Mutational analysis of a minibinder against a Rhizobium CdiA protein

A phenylalanine on one of the target's helices lay amid the site studied here, flanked by other nonpolar side chains and close to a more polar loop. The target was a tRNA nuclease CdiA C-terminal domain-containing protein from Rhizobium, possibly a single domain of it, and the binder was an 81-residue minibinder. All structures and binding outcomes described here were computed, not measured.

Target sequence: MQPEDFSATTKSKCYGALSSFAVLAKGESVGANGGSIIASSLKGVSQEEIQFAYDSATSGNKVVILGGSKSQGLDFLINDQRFELATVSKNSTVTVQRSILEKIDSKTRVASGASIVIDGRAANLSRGTAEQAMKNVMSDALYDQNAPTITIYTAQGKLVYSYPK

Starting binder sequence: SMKKLIKELIKIAKKQKDKYTLEELLELIMEYSMKSGLKSGMTEDQAFEAFKKVIPVVGFYMIFNGLDEDDEDEDEDDEDD

Folding the sequences together gives this model.
């Protein structure tokens, strides 16, 4: 086997991945779990945001990418519910806390009524760090009865917070 | 880095888009991504996992006409190693 070549078994797996991508990318809702993904434009959408949308679709969800702005993050629909995504780059309480508070106070998010998703998996965000960040958020005056639902993806699973009654 | 690899693959796809079908372009991207991973010292399994992350980003750019857009103002993060 050549040093830069790869085995026939691995080639077969690669072709399988290409085939699965092609089916999903044609807007057909026939991934293994029945998900789909549609976009009108990818302008302003980061690589991490595309990956998040793809992972959601392969998990069986209906995803619509509404477009992005580098100043506003990604807007998209998952199963007809509107979300704004922020991808955090550090396993840091302050980083997560600030990202959430900025989204709570964002004019664009408030106007749209979107829920908040924080994806910390690429930064290996720990559950404990996410829980502490949310504890700090819940103590902030910006977190009140009008706060959206907040979902945080950590290395140990996702956390979902809704304002208590 | 993964971002640099994706930028290179998008550049290759833009240059070759008039010569090849979508399926042929995806195959070129597969070959480049896998060989780049192996050259960098990855195992075949590691290179395959990287390729799986690459394909949706490059593929959706190709399908949704992202190849014709200027993307100079994204991915300008400092990625220090």
């Amino acid at each position: 086997m050549q040093p830069e070549d790869f085995s026939a078994t691995t080639k077969s797996k690669c072709y399988g991945a290409l085939s699965s991508f092609a089916v999903l990318a044609k807007g057909e809702s026939v991934g293994a779990n029945g998900g789909s993904i549609i976009a009108s434009s990818l302008k302003g959408v980061s690589q991490e945001e595309i990956q998040f949308a793809y992972d959601s679709a392969t998990s069986g969800n209906k995803v619509v990418i509404l477009g992005g702005s580098k100043s506003q993050g990604l807007d998209f629909l998952i199963n007809d519910q509107r979300f704004e995504l922020a991808t955090v780059s550090k396993n840091s309480t302050v980083t997560v806390q600030r990202s959430i508070l900025e989204k709570i106070d964002s004019k664009t998010r408030v106007a749209s009524g979107a829920s908040i998703v924080i994806d910390g998996r690429a930064a290996n965000l720990s559950r404990g760090t996410a829980e502490q960040a949310m504890k700090n958020v819940m103590s902030d005056a910006l977190y009140d009865q009008n706060a959206p639902t907040i979902t945080i993806y950590t290395a140990q699973g996702k956390l979902v917070y809704s304002y208590p009654k | 880095s993964m971002k640099k690899l994706i930028k290179e693959l998008i550049k290759i796809a833009k240059k070759q888009k008039d010569k090849y079908t979508l399926e042929e372009l995806l195959e070129l991207i597969m070959e480049y991504s896998m060989k780049s991973g192996l050259k960098s010292g990855m195992t075949e399994d590691q290179a395959f996992e990287a390729f799986k992350k690459v394909i949706p980003v490059v593929g959706f750019y190709m399908i949704f006409n992202g190849l014709d857009e200027d993307d100079e103002d994204e991915d300008e993060d400092d990625e220090d190693d």

In the starting model, binder helices 2 and 3 covered target F6, C14, L18 and F21, while helix 1 reached target Q47. Each design was built from the best so far, called the reference, and compared with it. All mutations were in the binder.

1. The predicted verdict on G59D was greatly reduced binding. G59, in helix 3, had only grazed target F21, and with aspartate there the binder could not be placed reliably. The glycine probably allowed a close approach to the ring, leaving little room for a side chain, especially a charged one. The starting design remained the reference.

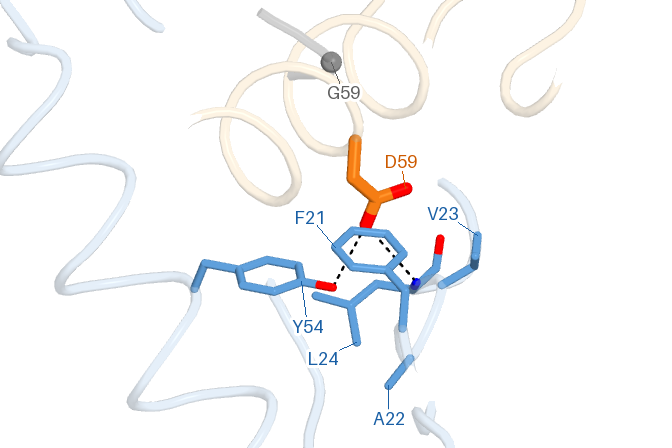
G59D is shown with the old side chain in gray, the new one in orange, and target residues including F21, L24 and Y54 in blue. Only one of the repeated predictions is pictured each time, with dashes for its possible hydrogen bonds; only those that persist from model to model count as bonds in the text.

2. The M2L variant was about equal to the reference in predicted binding. M2, in helix 1, had brushed target Q47, whereas leucine made no lasting contact. That peripheral touch apparently mattered little, and the mutation was not kept.

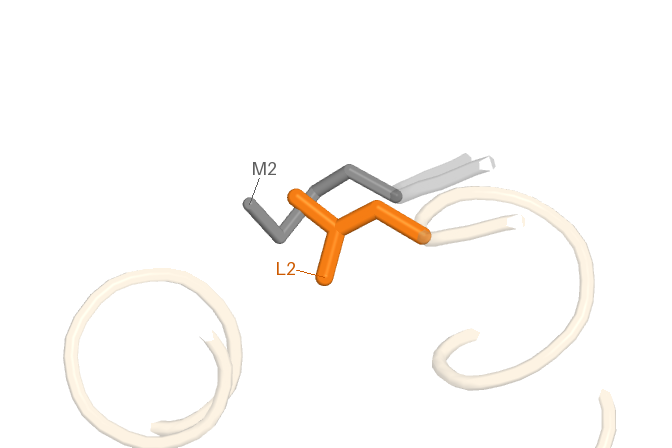
M2L is shown, with no target residue near enough to be drawn.

3. For I55L, the computed call was no appreciable difference. In helix 3, leucine kept isoleucine's contacts with target L18 and F21 and added A17. Binder M30 reached target F6 and binder P56 reached target F21, but binder L26 left target L18. This nonpolar patch seemed to accept either isomer, and the reference was unchanged.

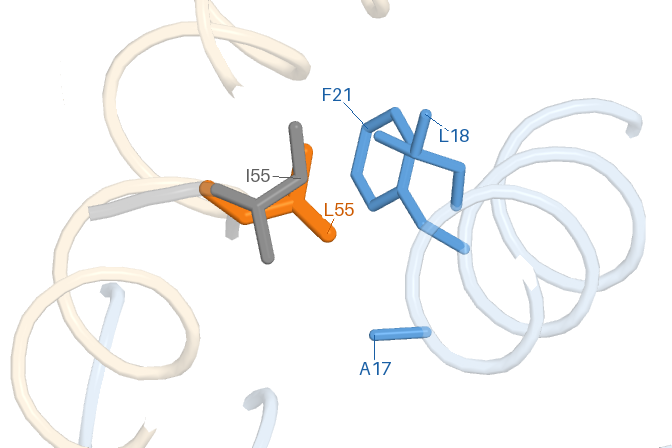
I55L is shown with target A17, L18 and F21.

4. Relative to the reference, F60Y did not appreciably alter the modelled association. F60, in helix 3, had rested against target F21, A25, I37 and Y54, and tyrosine retained all but Y54. The shared benzene ring probably preserved the nonpolar fit, while the hydroxyl found no hydrogen-bond partner on the target. The mutation was not adopted.

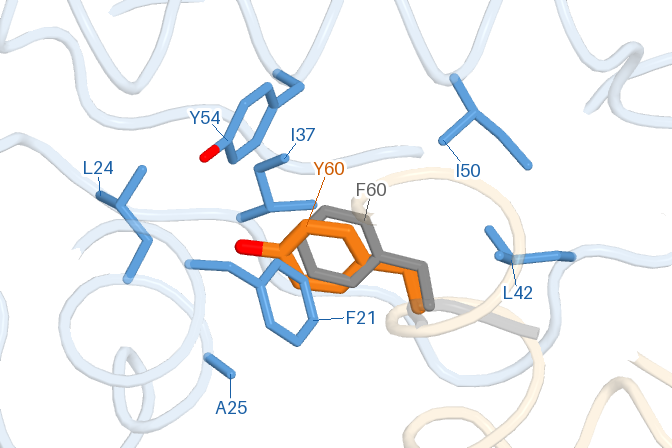
F60Y is shown with target residues including F21, A25, I37 and Y54.

5. In predicted binding, the G66Q variant was improved. G66, in the loop after helix 3, had made no stable contact, whereas glutamine lay against target L42. The binder also shifted: its I10 replaced K3 and I6 against target Q47, its V57 met target Q51, and its K53 backbone hydrogen-bonded to that same residue, while its M30 left target L18. The gain may have come from glutamine's reach, the new pose or both. This design became the reference.

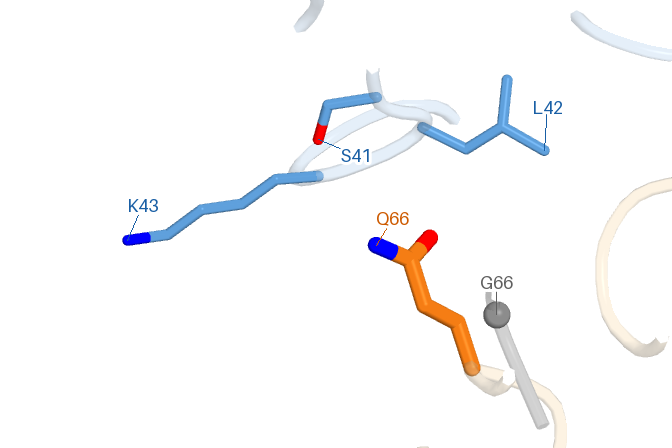
G66Q is shown with target S41, L42 and K43.

6. The E27D/I63V variant, built from the new reference, was predicted to be by far the weaker binder. E27, in helix 2, had leaned on target Y15, and I63, in helix 3, had lightly touched target F21 and A25. The variant yielded no dependable binding pose. Both mutations shortened a side chain and may have withdrawn it from its partners, but their effects could not be separated. Neither was kept.

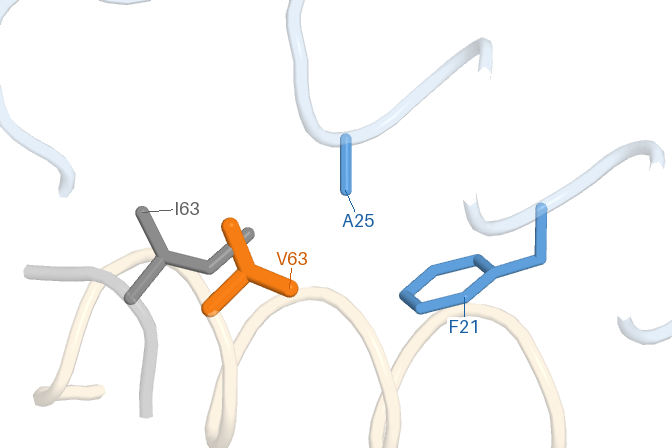
I63V is shown with target F21 and A25.

7. The computed verdict on F60H was sharply reduced binding. F60 had sat among target F21, A25, I37 and Y54, and with histidine the model settled on no trustworthy arrangement. Since tyrosine had been tolerated, the likely problem was polarity within the ring itself, whose nitrogens are costly to bury without hydrogen-bond partners. The mutation was discarded.

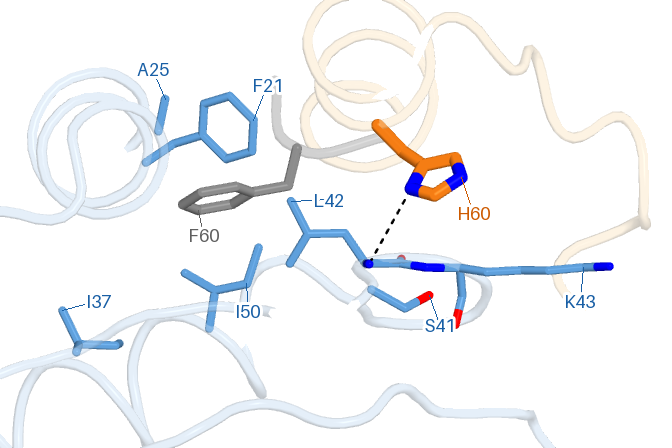
F60H is shown with target residues including F21, A25, I37 and L42.

8. The Y61R variant was predicted to be a stronger binder than the reference. Y61, in helix 3, had contacted target L42 and I50 and hydrogen-bonded to the backbone of target V45. Arginine retained only the I50 contact, so the contacts did not explain the gain, although its aliphatic stem and polar tip plausibly suited a spot mixing nonpolar side chains with accessible backbone. The design, carrying Y61R/G66Q, became the reference.

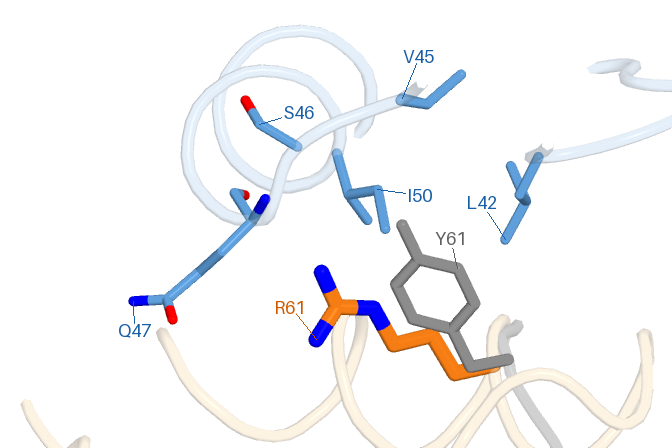
Y61R is shown with target residues including L42, V45 and I50.

9. For E49N, the predicted call was essentially no difference. Neither side chain at this helix 3 position engaged the target steadily, which probably explained why removing the charge mattered little. Elsewhere, binder V57 met target I50 and binder E27 lost target Y15. The reference stood.

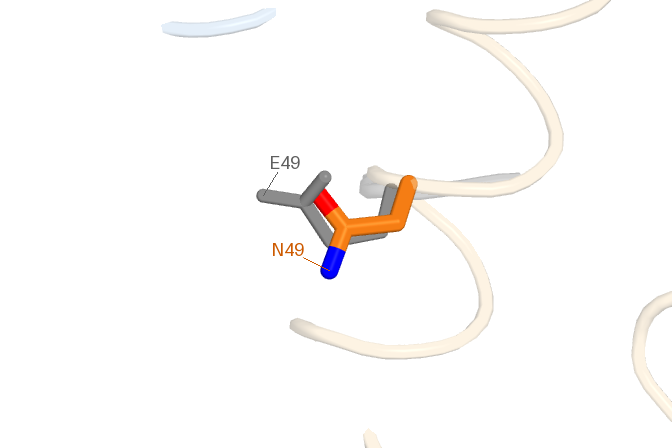
E49N is shown, with no target residue within drawing range.

10. Relative to the reference, L28M left the computed association much as it was. Neither leucine nor methionine at this helix 2 position made a persistent target contact. Binder E31 picked up target M1 and binder V57 picked up target I50, while binder E27 left target Y15, with no evident net benefit. The mutation was not kept.

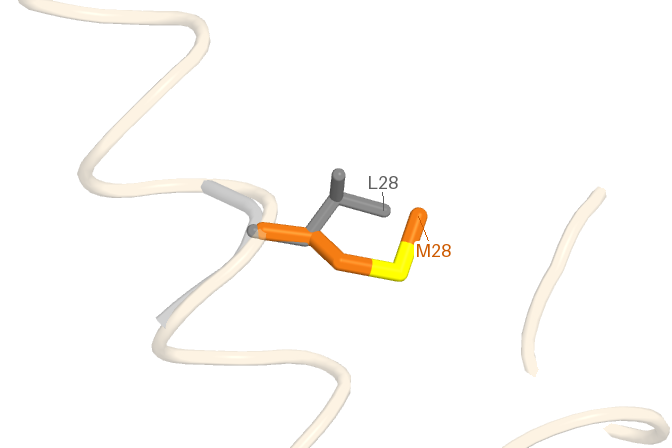
L28M is shown without target residues, none being close enough.

11. In modelled binding, the I10T variant was about unchanged. I10, in helix 1, had skimmed target Q47, and the smaller, more polar threonine made no stable contact. Binder M30, M34 and V57 gained target L18, C14 and I50, respectively, while binder I55 lost target A17 and binder Q66 lost a hydrogen bond to the target L42 backbone. These changes may have offset one another, and I10 was retained.

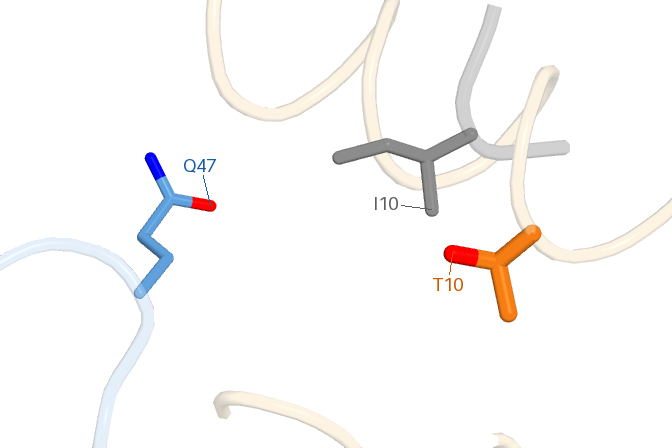
I10T is shown with target Q47.

12. The I55L/F60L variant, built from the reference, was predicted to be the stronger binder. L55 touched target A17, L18 and F21, as I55 had, while L60 kept target F21 and I37 but gave up Y54. The pose shifted, bringing binder I6, M30 and M34 against target Q47, L18 and C14, and parting binder L26, V57 and R61 from target L18, Q51 and I50, respectively. A smaller but still nonpolar residue at position 60 may have let the helices settle more favorably. However, I55L had been neutral only on an earlier reference and F60L was not tested alone, so the gain belonged to the pair. Both were carried into the new reference.

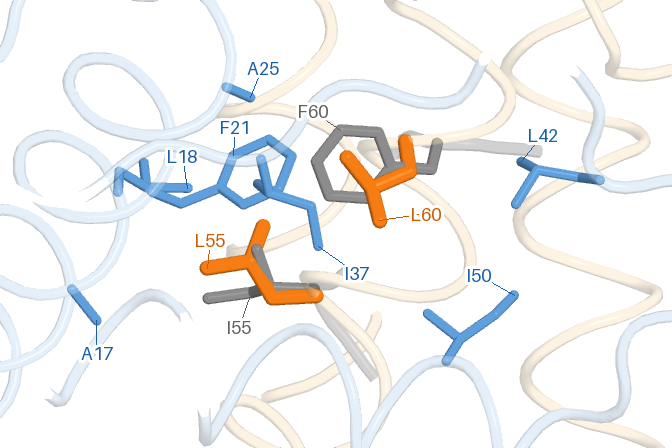
I55L/F60L is shown with target residues including A17, L18, F21 and I37.

13. The predicted verdict on E27Q/D75L was roughly unchanged binding. Binder E27 had rested on target Y15, whereas glutamine, neutral but of the same length, only brushed Y15 and L18. In the binder's acidic tail, position 75 traded a faint contact with target K70 for one with Q47. These exchanges appeared marginal, and neither mutation was adopted.

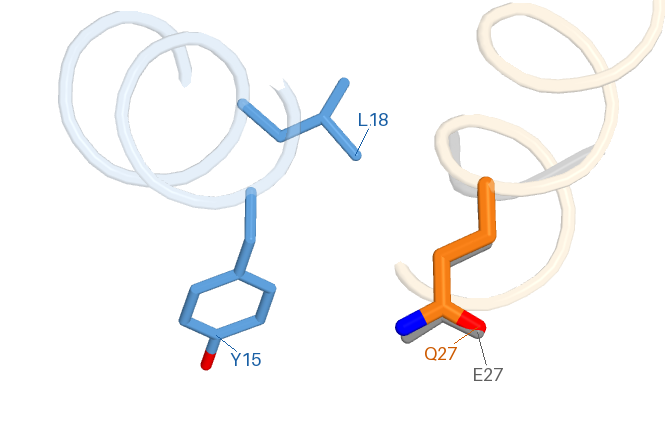
E27Q is shown with target Y15 and L18.

14. The M34F/Q66I variant was predicted to be a far weaker binder than the reference. In helix 2, M34 had contacted target F6 and C14, whereas phenylalanine contacted T10 and C14. Binder Q66 had lain against target S41 and L42 and hydrogen-bonded to the backbone of A39 and L42. Isoleucine, whose side chain cannot form such bonds, kept only the nonpolar L42 contact. Binder M30 also lost target F6, while binder L26 gained target L18. Either mutation could have contributed, and the pair was rejected.

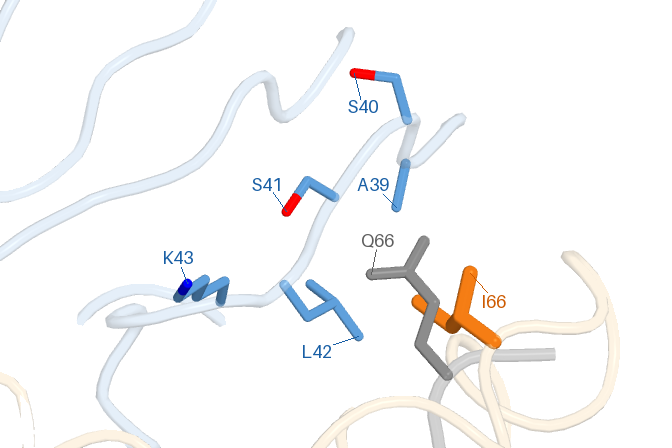
Q66I is shown with target A39, S40, S41, L42 and K43.

15. For M34F alone, the computed call was worse binding. Phenylalanine kept methionine's contacts with target F6 and C14 and added T10, but binder M30 again lost target F6 as binder L26 gained target L18. The rigid ring may have disturbed a fit that flexible methionine allowed. The loss was smaller than with M34F/Q66I, suggesting that Q66I had added a cost there. The reference was retained.

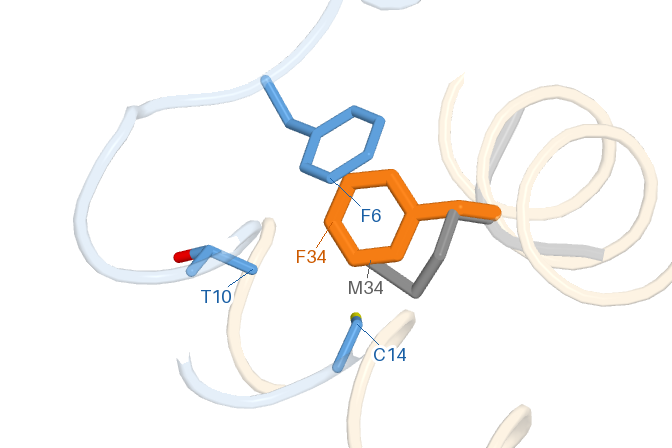
M34F is shown with target F6, T10 and C14.

The best design overall was design 12, which carried I55L/F60L/Y61R/G66Q. It was predicted to bind far better than the starting design, and its interface was modelled with confidence.

Final binder sequence: SMKKLIKELIKIAKKQKDKYTLEELLELIMEYSMKSGLKSGMTEDQAFEAFKKVLPVVGLRMIFNQLDEDDEDEDEDDEDD

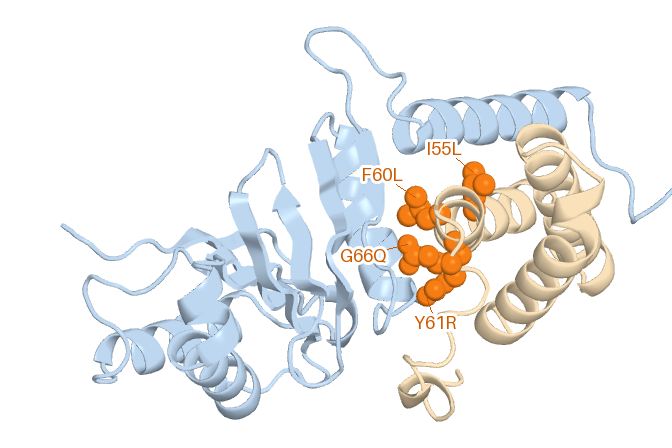
The final complex is shown with the target in pale blue, the binder in pale orange and the side chains of I55L/F60L/Y61R/G66Q as orange spheres.

The predictions favored a nonpolar binder face over target F6, C14, L18 and F21. Binder M30, M34, L38, F48 and F51 covered the F6 and C14 end, while L26, L55, P56, L60 and I63 surrounded target F21. Position 55 accepted isoleucine or leucine, and position 34 favored methionine over phenylalanine. Position 60 called for a largely hydrophobic side chain, with leucine doing best when paired with L55.

Polar residues held the edges of the final model. Binder E44, which was never varied, hydrogen-bonded to target S7 and T10. At the other end, the predictions favored long side chains with polar tips: binder R61 finished against target L42 with a hydrogen bond to the V45 backbone, and binder Q66 bonded to the backbone of target A39 and L42.

The predictions argued against aspartate in place of binder G59, histidine at 60, phenylalanine at 34, shortening 27 and 63 together and, probably, removing the amide at 66. Mutations at binder positions 2, 10, 28 and 49, which had little or no target contact, offered no predicted gain.